# Nanobody mutations against a Bacillota acylphosphatase

Target, acylphosphatase from Bacillota: MMKRVNIEIFGRVQGVGFRYYSTQKANKLNISGWVTNRIDGSVEIDAQGEEKSIEKFIEWTKSGPSYARVDNINIKEKEIKDLENHEFNIR

Starting nanobody (VHH), numbered sequentially along the chain: EVQVVESGGGLVQPGGSLRLSCAASGFTFNTKNRPVAWYRQAPGNQHERVAIISNFDDTDYPDSVKGRFTISRDNAKNTGYLQMNSLKSEDTAVYYCARESVSRNGLTIRFYWGQGTQVTVSS

Structure prediction before any mutation:
């Protein structure tokens, strides 16, 4: 079953490789979407994939790269999109 | 009120061992396996995560401590542990434990830290 989520990650999460490692993890899990740094210092991820893969991805975002320090995560479930390609990109 | 208290630090010689404990209280919901993470900070350095155990029992360690540090937890006591073996002077730092709280709908996750416990590795 496909699932789509928007994940907002707060803390010391920019400049620590979060976007790079998110891409690596998403590719291993066959997750489509994107990751971006927001102006407020948070990292935002839009992710779509198989439900168990999304659960594993969310679990990873709780810690991220070793130099990240996650304080808060907000998750919003989103409507599934028809995607022409299945890439996960840095925005 | 959520409280996290680290303990078990101290002065130890190079090559020695210490076991850190992370007691948590004040959670208002029944909890399953909750992730536990250990971080450290030496003066002038940024925080570094040295161990994590996920709610799926997966563990991860940076190369700097892999093979020397072991994370575990006892869910019945709501306590996490960090076994530190073969300690080096580079391991000298204040060690912090991070515990999570998850909202009832699972969509909001908040992390709590304690005051830390000092580990000093010196001959």
């Amino acid at each position: 079953m496909m699932k789509r989520v928007n994940i907002e990650i707060f803390g010391r999460v920019q400049g620590v490789g979060f976007r790079y490692y998110s891409t690596q993890k998403a590719n291993k899990l066959n997750i489509s979407g994107w990751v971006t740094n927001r102006i407020d210092g948070s990292v935002e991820i839009d992710a779509q994939g198989e439900e168990k893969s999304i659960e594993k991805f969310i679990e990873w975002t709780k810690s991220g790269p070793s130099y990240a320090r996650v304080d808060n995560i907000n998750i919003k479930e989103k409507e599934i999109k028809d995607l022409e390609n299945h890439e996960f990109n840095i925005r | 009120e959520v409280q996290v208290v680290e303990s078990g630090g101290g002065l130890v010689q190079p090559g020695g061992s210490l076991r850190l404990s992370c007691a948590a209280s004040g959670f208002t919901f029944n909890t399953k396996n909750r992730p536990v993470a250990w971080y450290r900070q030496a003066p002038g350095n940024q925080h570094e995560r040295v161990a994590i155990i996920s709610n799926f029992d997966d563990t991860d360690y940076p190369d700097s401590v892999k093979g020397r540090f072991t994370i575990s937890r006892d869910n019945a006591k709501n306590t996490g542990y960090l076994q530190m073996n073969s300690l080096k002077s580079e391991d000298t730092a204040v060690y912090y434990c991070a515990r999570e709280s998850v909202s009832r709908n699972g969509l909001t996750i908040r992390f709590y830290w304690g005051q830390g416990t000092q580990v000093t590795v010196s001959s």

All structures and binding outcomes here were predicted by computation, and none came from an assay.

Trial 1. With I52L and F111P engineered into the binder, the target was predicted to find it a much looser partner than the starting design. In CDR3, F111 had rested against target K62, V70, D71 and I73 and shared a backbone hydrogen bond with D71, while I52 in CDR2 had only grazed target S63. The variant could not be placed reliably. Proline lacks both an aromatic ring and a backbone NH, making it the likelier cause, but neither mutation was tried alone.

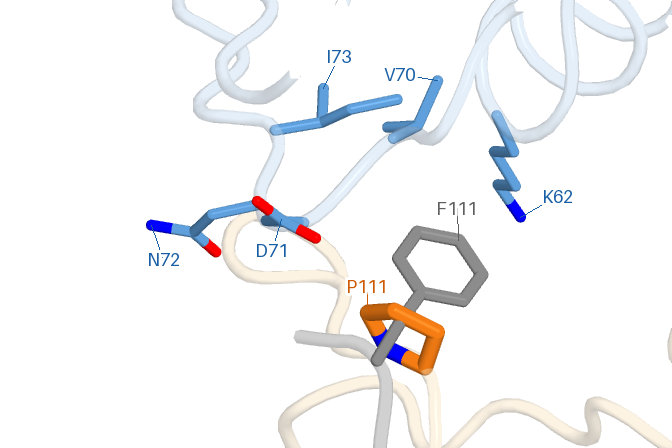
F111P with target K62, V70, D71, N72 and I73, showing the old side chain in gray, the new one in orange and target residues in blue. Only one of the repeated predictions is pictured each time, with dashes for its possible hydrogen bonds; the text goes by what most predictions agree on, which may be fewer bonds.

Trial 2. The G106I variant underperformed the working design, still the starting sequence, in predicted binding. G106 in CDR3 had made only glancing contact with target I75, and the variant gave no dependable complex. The loop may have needed glycine's flexibility or small size.

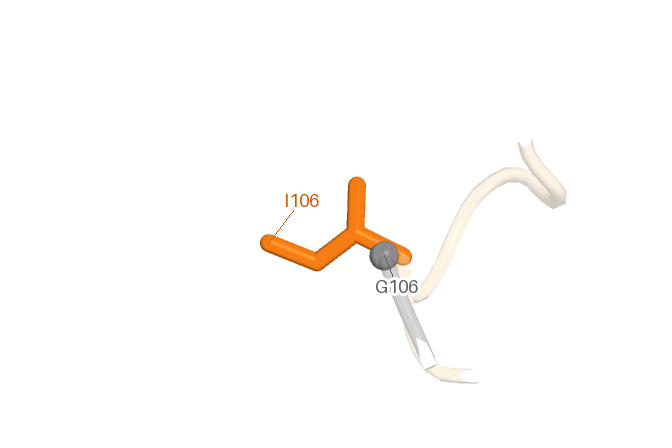
G106I, with no target residue near enough to be drawn.

Trial 3. With I109L, the binder was expected to bind much less avidly. I109 in CDR3 had lain against target K62 and I73, with its backbone hydrogen-bonded to that of I73. The leucine variant had no convincing binding mode. Since the two side chains share size and hydrophobicity, the result suggested that the position of the branch mattered.

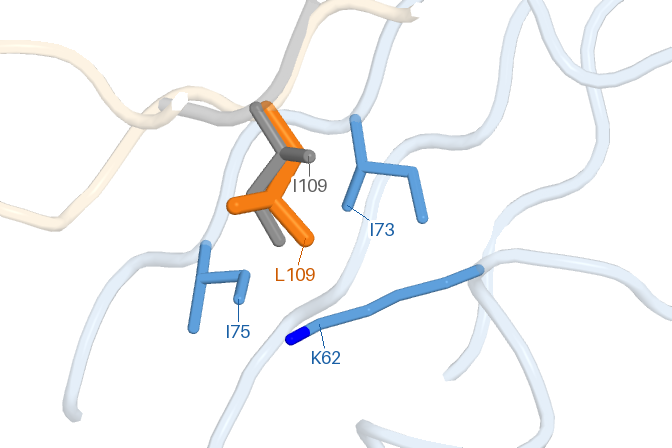
I109L with target K62, I73 and I75.

Trial 4. Introducing L107F and I109V made the binder a much looser predicted partner. L107 had leaned on target I75 and paired with its backbone, extending the strand-like pairing of binder I109 with target I73. No reliable complex emerged. A larger side chain at 107 or a shorter one at 109 could have spoiled the fit of CDR3, but their effects were not separated.

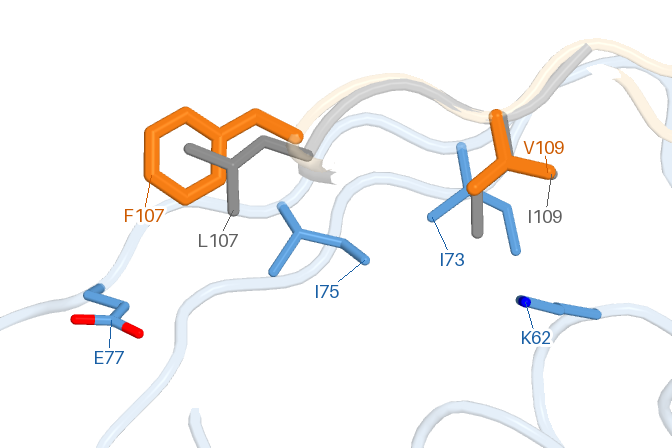
L107F and I109V with target K62, I73, I75 and E77.

Trial 5. The R110Y variant's computed binding fell short of the working design's. R110 in CDR3 had lain against target N72, whereas the variant's placement was uncertain. A rigid ring may have suited this polar patch less well than a flexible arginine.

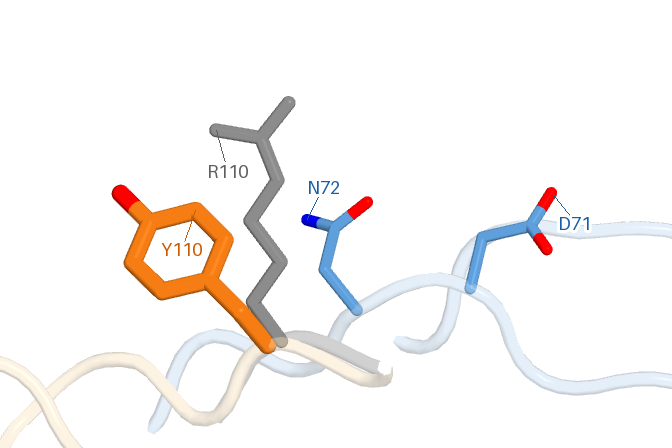
R110Y with target D71 and N72.

Trial 6. With I109F and F111L, the binder was predicted to bind far less avidly. Both original CDR3 side chains had met target K62 and I73, and their backbones had paired with target I73 and D71, respectively. The variant yielded no trustworthy arrangement. Both positions stayed hydrophobic, so this surface apparently required particular shapes as well.

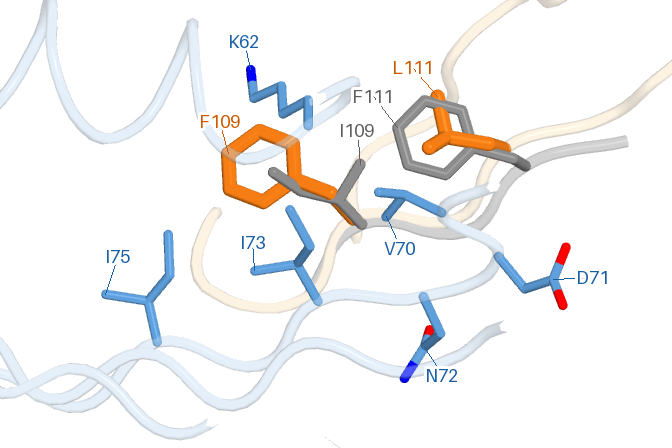
I109F and F111L with target K62, V70, D71, N72, I73 and I75.

Trial 7. With G106M and T108W built in, the target was expected to find the binder a much looser partner. G106 had just brushed target I75, as T108 had target I73 and N74. The variant could not be positioned with confidence. The added bulk may have crowded or reshaped CDR3, and the starting sequence remained the working design.

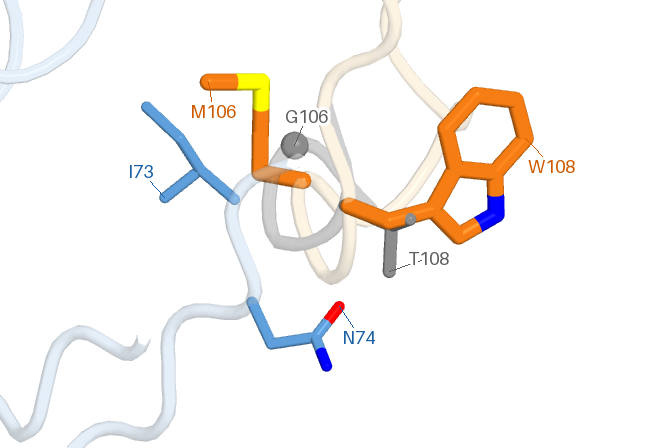
G106M and T108W with target I73 and N74.

Trial 8. The N55S variant outperformed the working design in predicted binding and replaced it. N55 in CDR2 had hydrogen-bonded to target E59 through both backbone and side chain, and serine kept only the backbone bond. Binder H47 also lost its backbone hydrogen bond to target R12. These losses did not explain the gain, though a smaller polar residue may have fitted more easily beside the target helix.

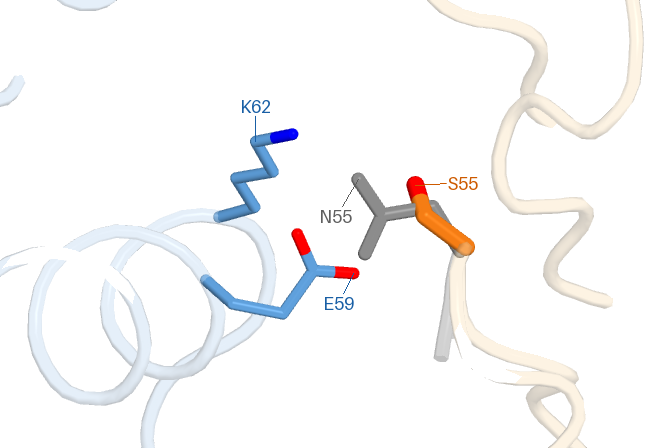
N55S with target E59 and K62.

Trial 9. With T108D and F111Y, the binder was modelled as binding far less avidly. T108 had lightly touched target N72, I73 and N74, and F111 had nestled among target K62, V70, D71 and I73. No credible complex was obtained. Burying a tyrosine hydroxyl or placing a negative charge beside the target strand could each have been costly.

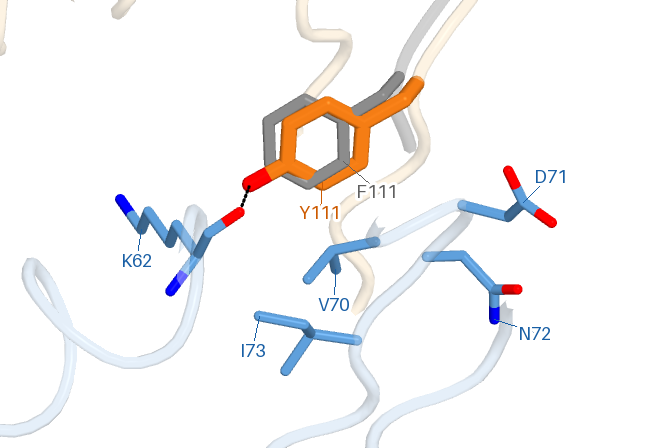
F111Y with target K62, V70, D71, N72 and I73.

Trial 10. Engineering in F56Y and R110S left the binder an essentially unchanged partner in the prediction. Y56 in CDR2 rested on target E59 as phenylalanine had. S110 hydrogen-bonded to target N72, whereas R110 in the working design only skimmed target D71 and N72. The mutations may have been individually neutral or may have offset each other, and neither was kept.

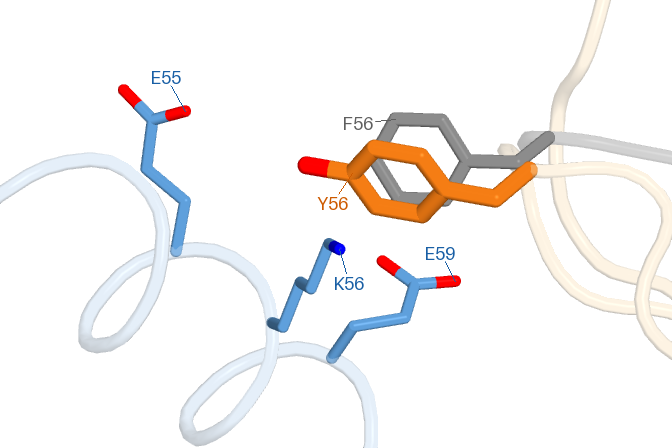
F56Y with target E55, K56 and E59.

Trial 11. The F56D variant's predicted binding underperformed the working design's. The ring had lain against target E59, but aspartate made no lasting contact. Lost packing surface and repulsion between the two acids were plausible reasons, consistent with the apparent tolerance of tyrosine here.

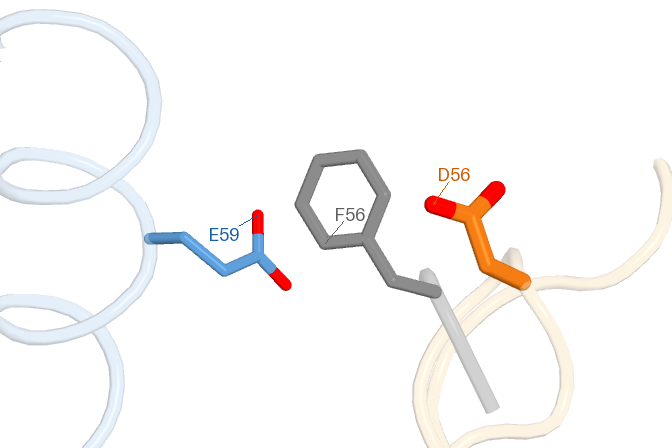
F56D with target E59.

Trial 12. With S54V, the binder was expected to hold the target much less avidly. S54 in CDR2 had sat against target E59, and the variant had no well-defined bound position. A branched, nonpolar side chain probably suited the space beside that carboxylate less well than a small polar one.

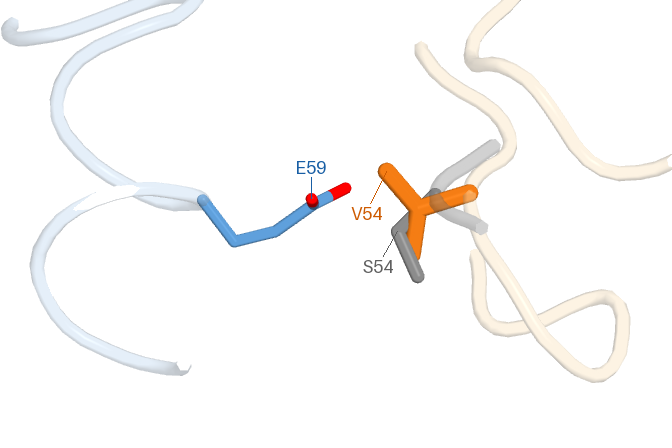
S54V with target E59, the variant superimposed on the earlier design's pose.

Trial 13. With D57S introduced, the target was predicted to find the binder a tighter partner, and the mutation joined N55S in the working design. Neither residue at this CDR2 position contacted the target steadily, and binder I109 lost its packing against target K62. The contacts did not account for the improvement. One possibility was that removing a negative charge helped CDR2 approach target E59.

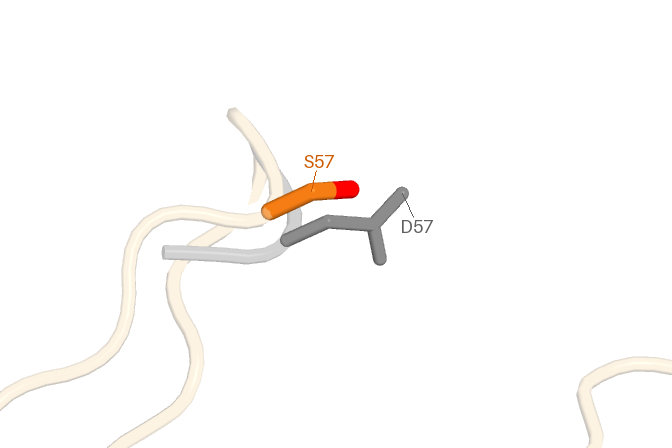
D57S, with no target residue near enough to be drawn.

Trial 14. The N33G variant trailed the working design in computed binding. N33 in CDR1 had made no persistent target contact, and glycine only grazed target K62. That small difference offered no explanation, although glycine may have made the loop too flexible.

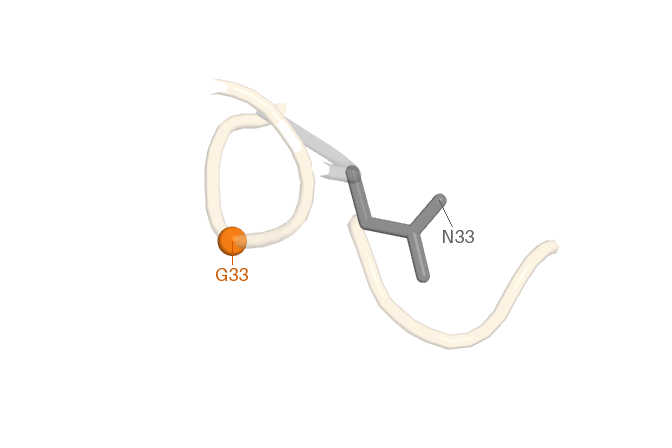
N33G, with the old binder superimposed on the new pose and no target residue near enough to be drawn.

Trial 15. With T31R and P35V, the binder was predicted to bind more avidly, and both CDR1 mutations were carried forward. Position 31 had no stable target contact before or after, and V35 lightly touched target E59 and K62 as proline had. Elsewhere, binder framework residue Y39 came to rest against target R69, while binder F111 lost its packing with target I73. The binder may have settled a little differently, but neither mutation could be credited alone.

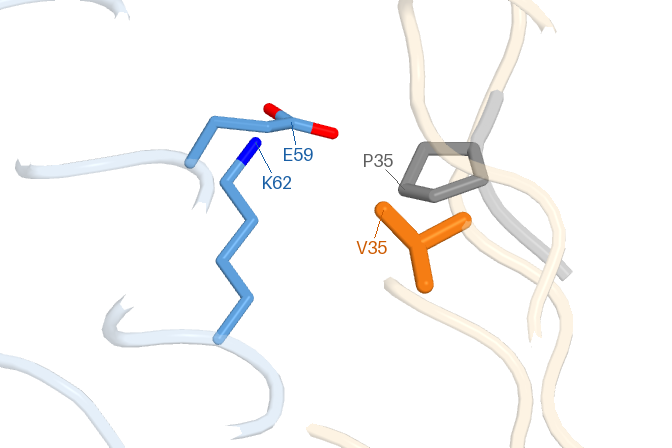
P35V with target E59 and K62.

Trial 16. Engineering I109L into the updated working design made it a much looser predicted partner. Leucine retained both the packing and the backbone hydrogen bond with target I73 and added contact with target K62, so the contacts did not explain the drop. The agreement with trial 3 suggested a preference for isoleucine's β-branched shape, which generally favors an extended backbone.

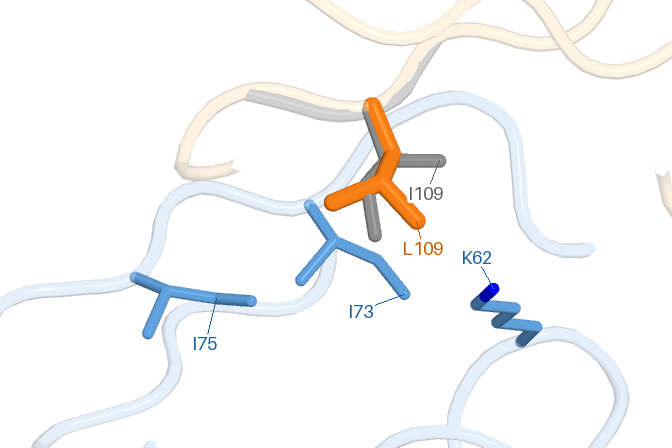
I109L with target K62, I73 and I75.

Trial 17. The V35A variant underperformed the working design in modelled binding and was not kept. Valine had just reached target E59 and K62, whereas alanine made no consistent contact. Valine's extra bulk may have filled the rim of the interface or supported CDR1.

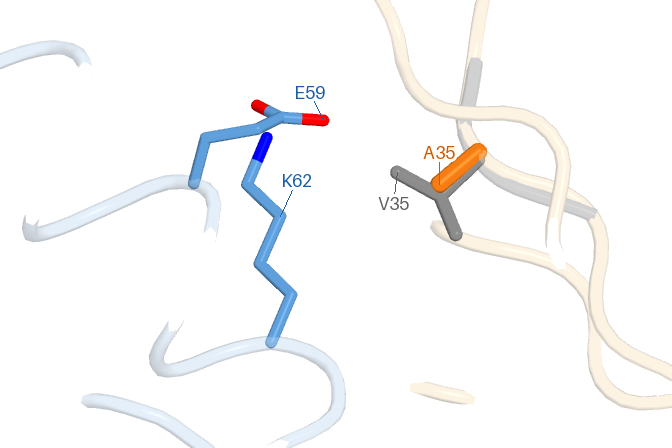
V35A with target E59 and K62.

The best design came from trial 15 and carried T31R, P35V, N55S and D57S. It had a confidently modelled interface and was predicted to bind far better than the starting design.

Final sequence: EVQVVESGGGLVQPGGSLRLSCAASGFTFNRKNRVVAWYRQAPGNQHERVAIISSFSDTDYPDSVKGRFTISRDNAKNTGYLQMNSLKSEDTAVYYCARESVSRNGLTIRFYWGQGTQVTVSS

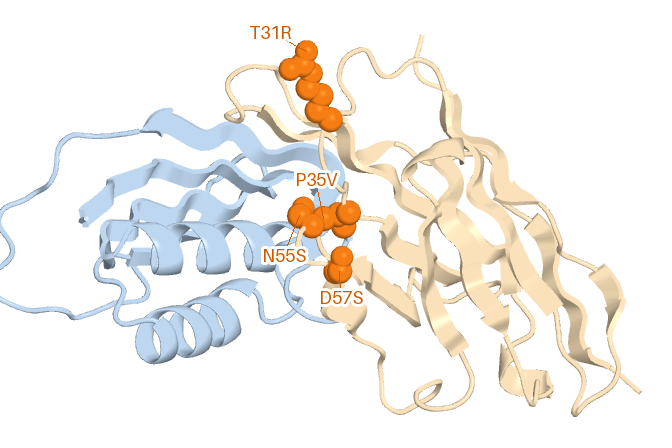
The whole final complex, with the target in pale blue, the binder in pale orange and side chains that differ from the start as orange spheres.

Overall, the predictions favored a CDR3 that paired with the target strand, backbone to backbone, while presenting closely fitting hydrophobic side chains. Binder L107 paired with target I75, I109 with target I73, and F111 with target D71, also resting on target K62 and V70. Nearby, the acidic binder E100 formed a salt bridge with target K62.

Around target E59, the predictions favored small polar residues at binder positions 54 and 55, an aromatic ring at 56, serine over aspartate at 57, and valine over alanine at 35. In the final model, S55 hydrogen-bonded to both target E59 and K62, and binder I52 lay against target S63.

The framework supplied the rest of the interface, although no trial varied it. Binder R49 hydrogen-bonded to the target backbone from S63 through S66, and Q46 to target R12. Binder E48 rested on target Y67, and the aromatic Y39 and W113 on target R69.

The predictions disfavored reshaping the hydrophobic CDR3 side chains, even by a change as conservative as I109L. They also went against bulk at binder position 106, tyrosine at 110, valine at 54, aspartate at 56 and glycine at 33.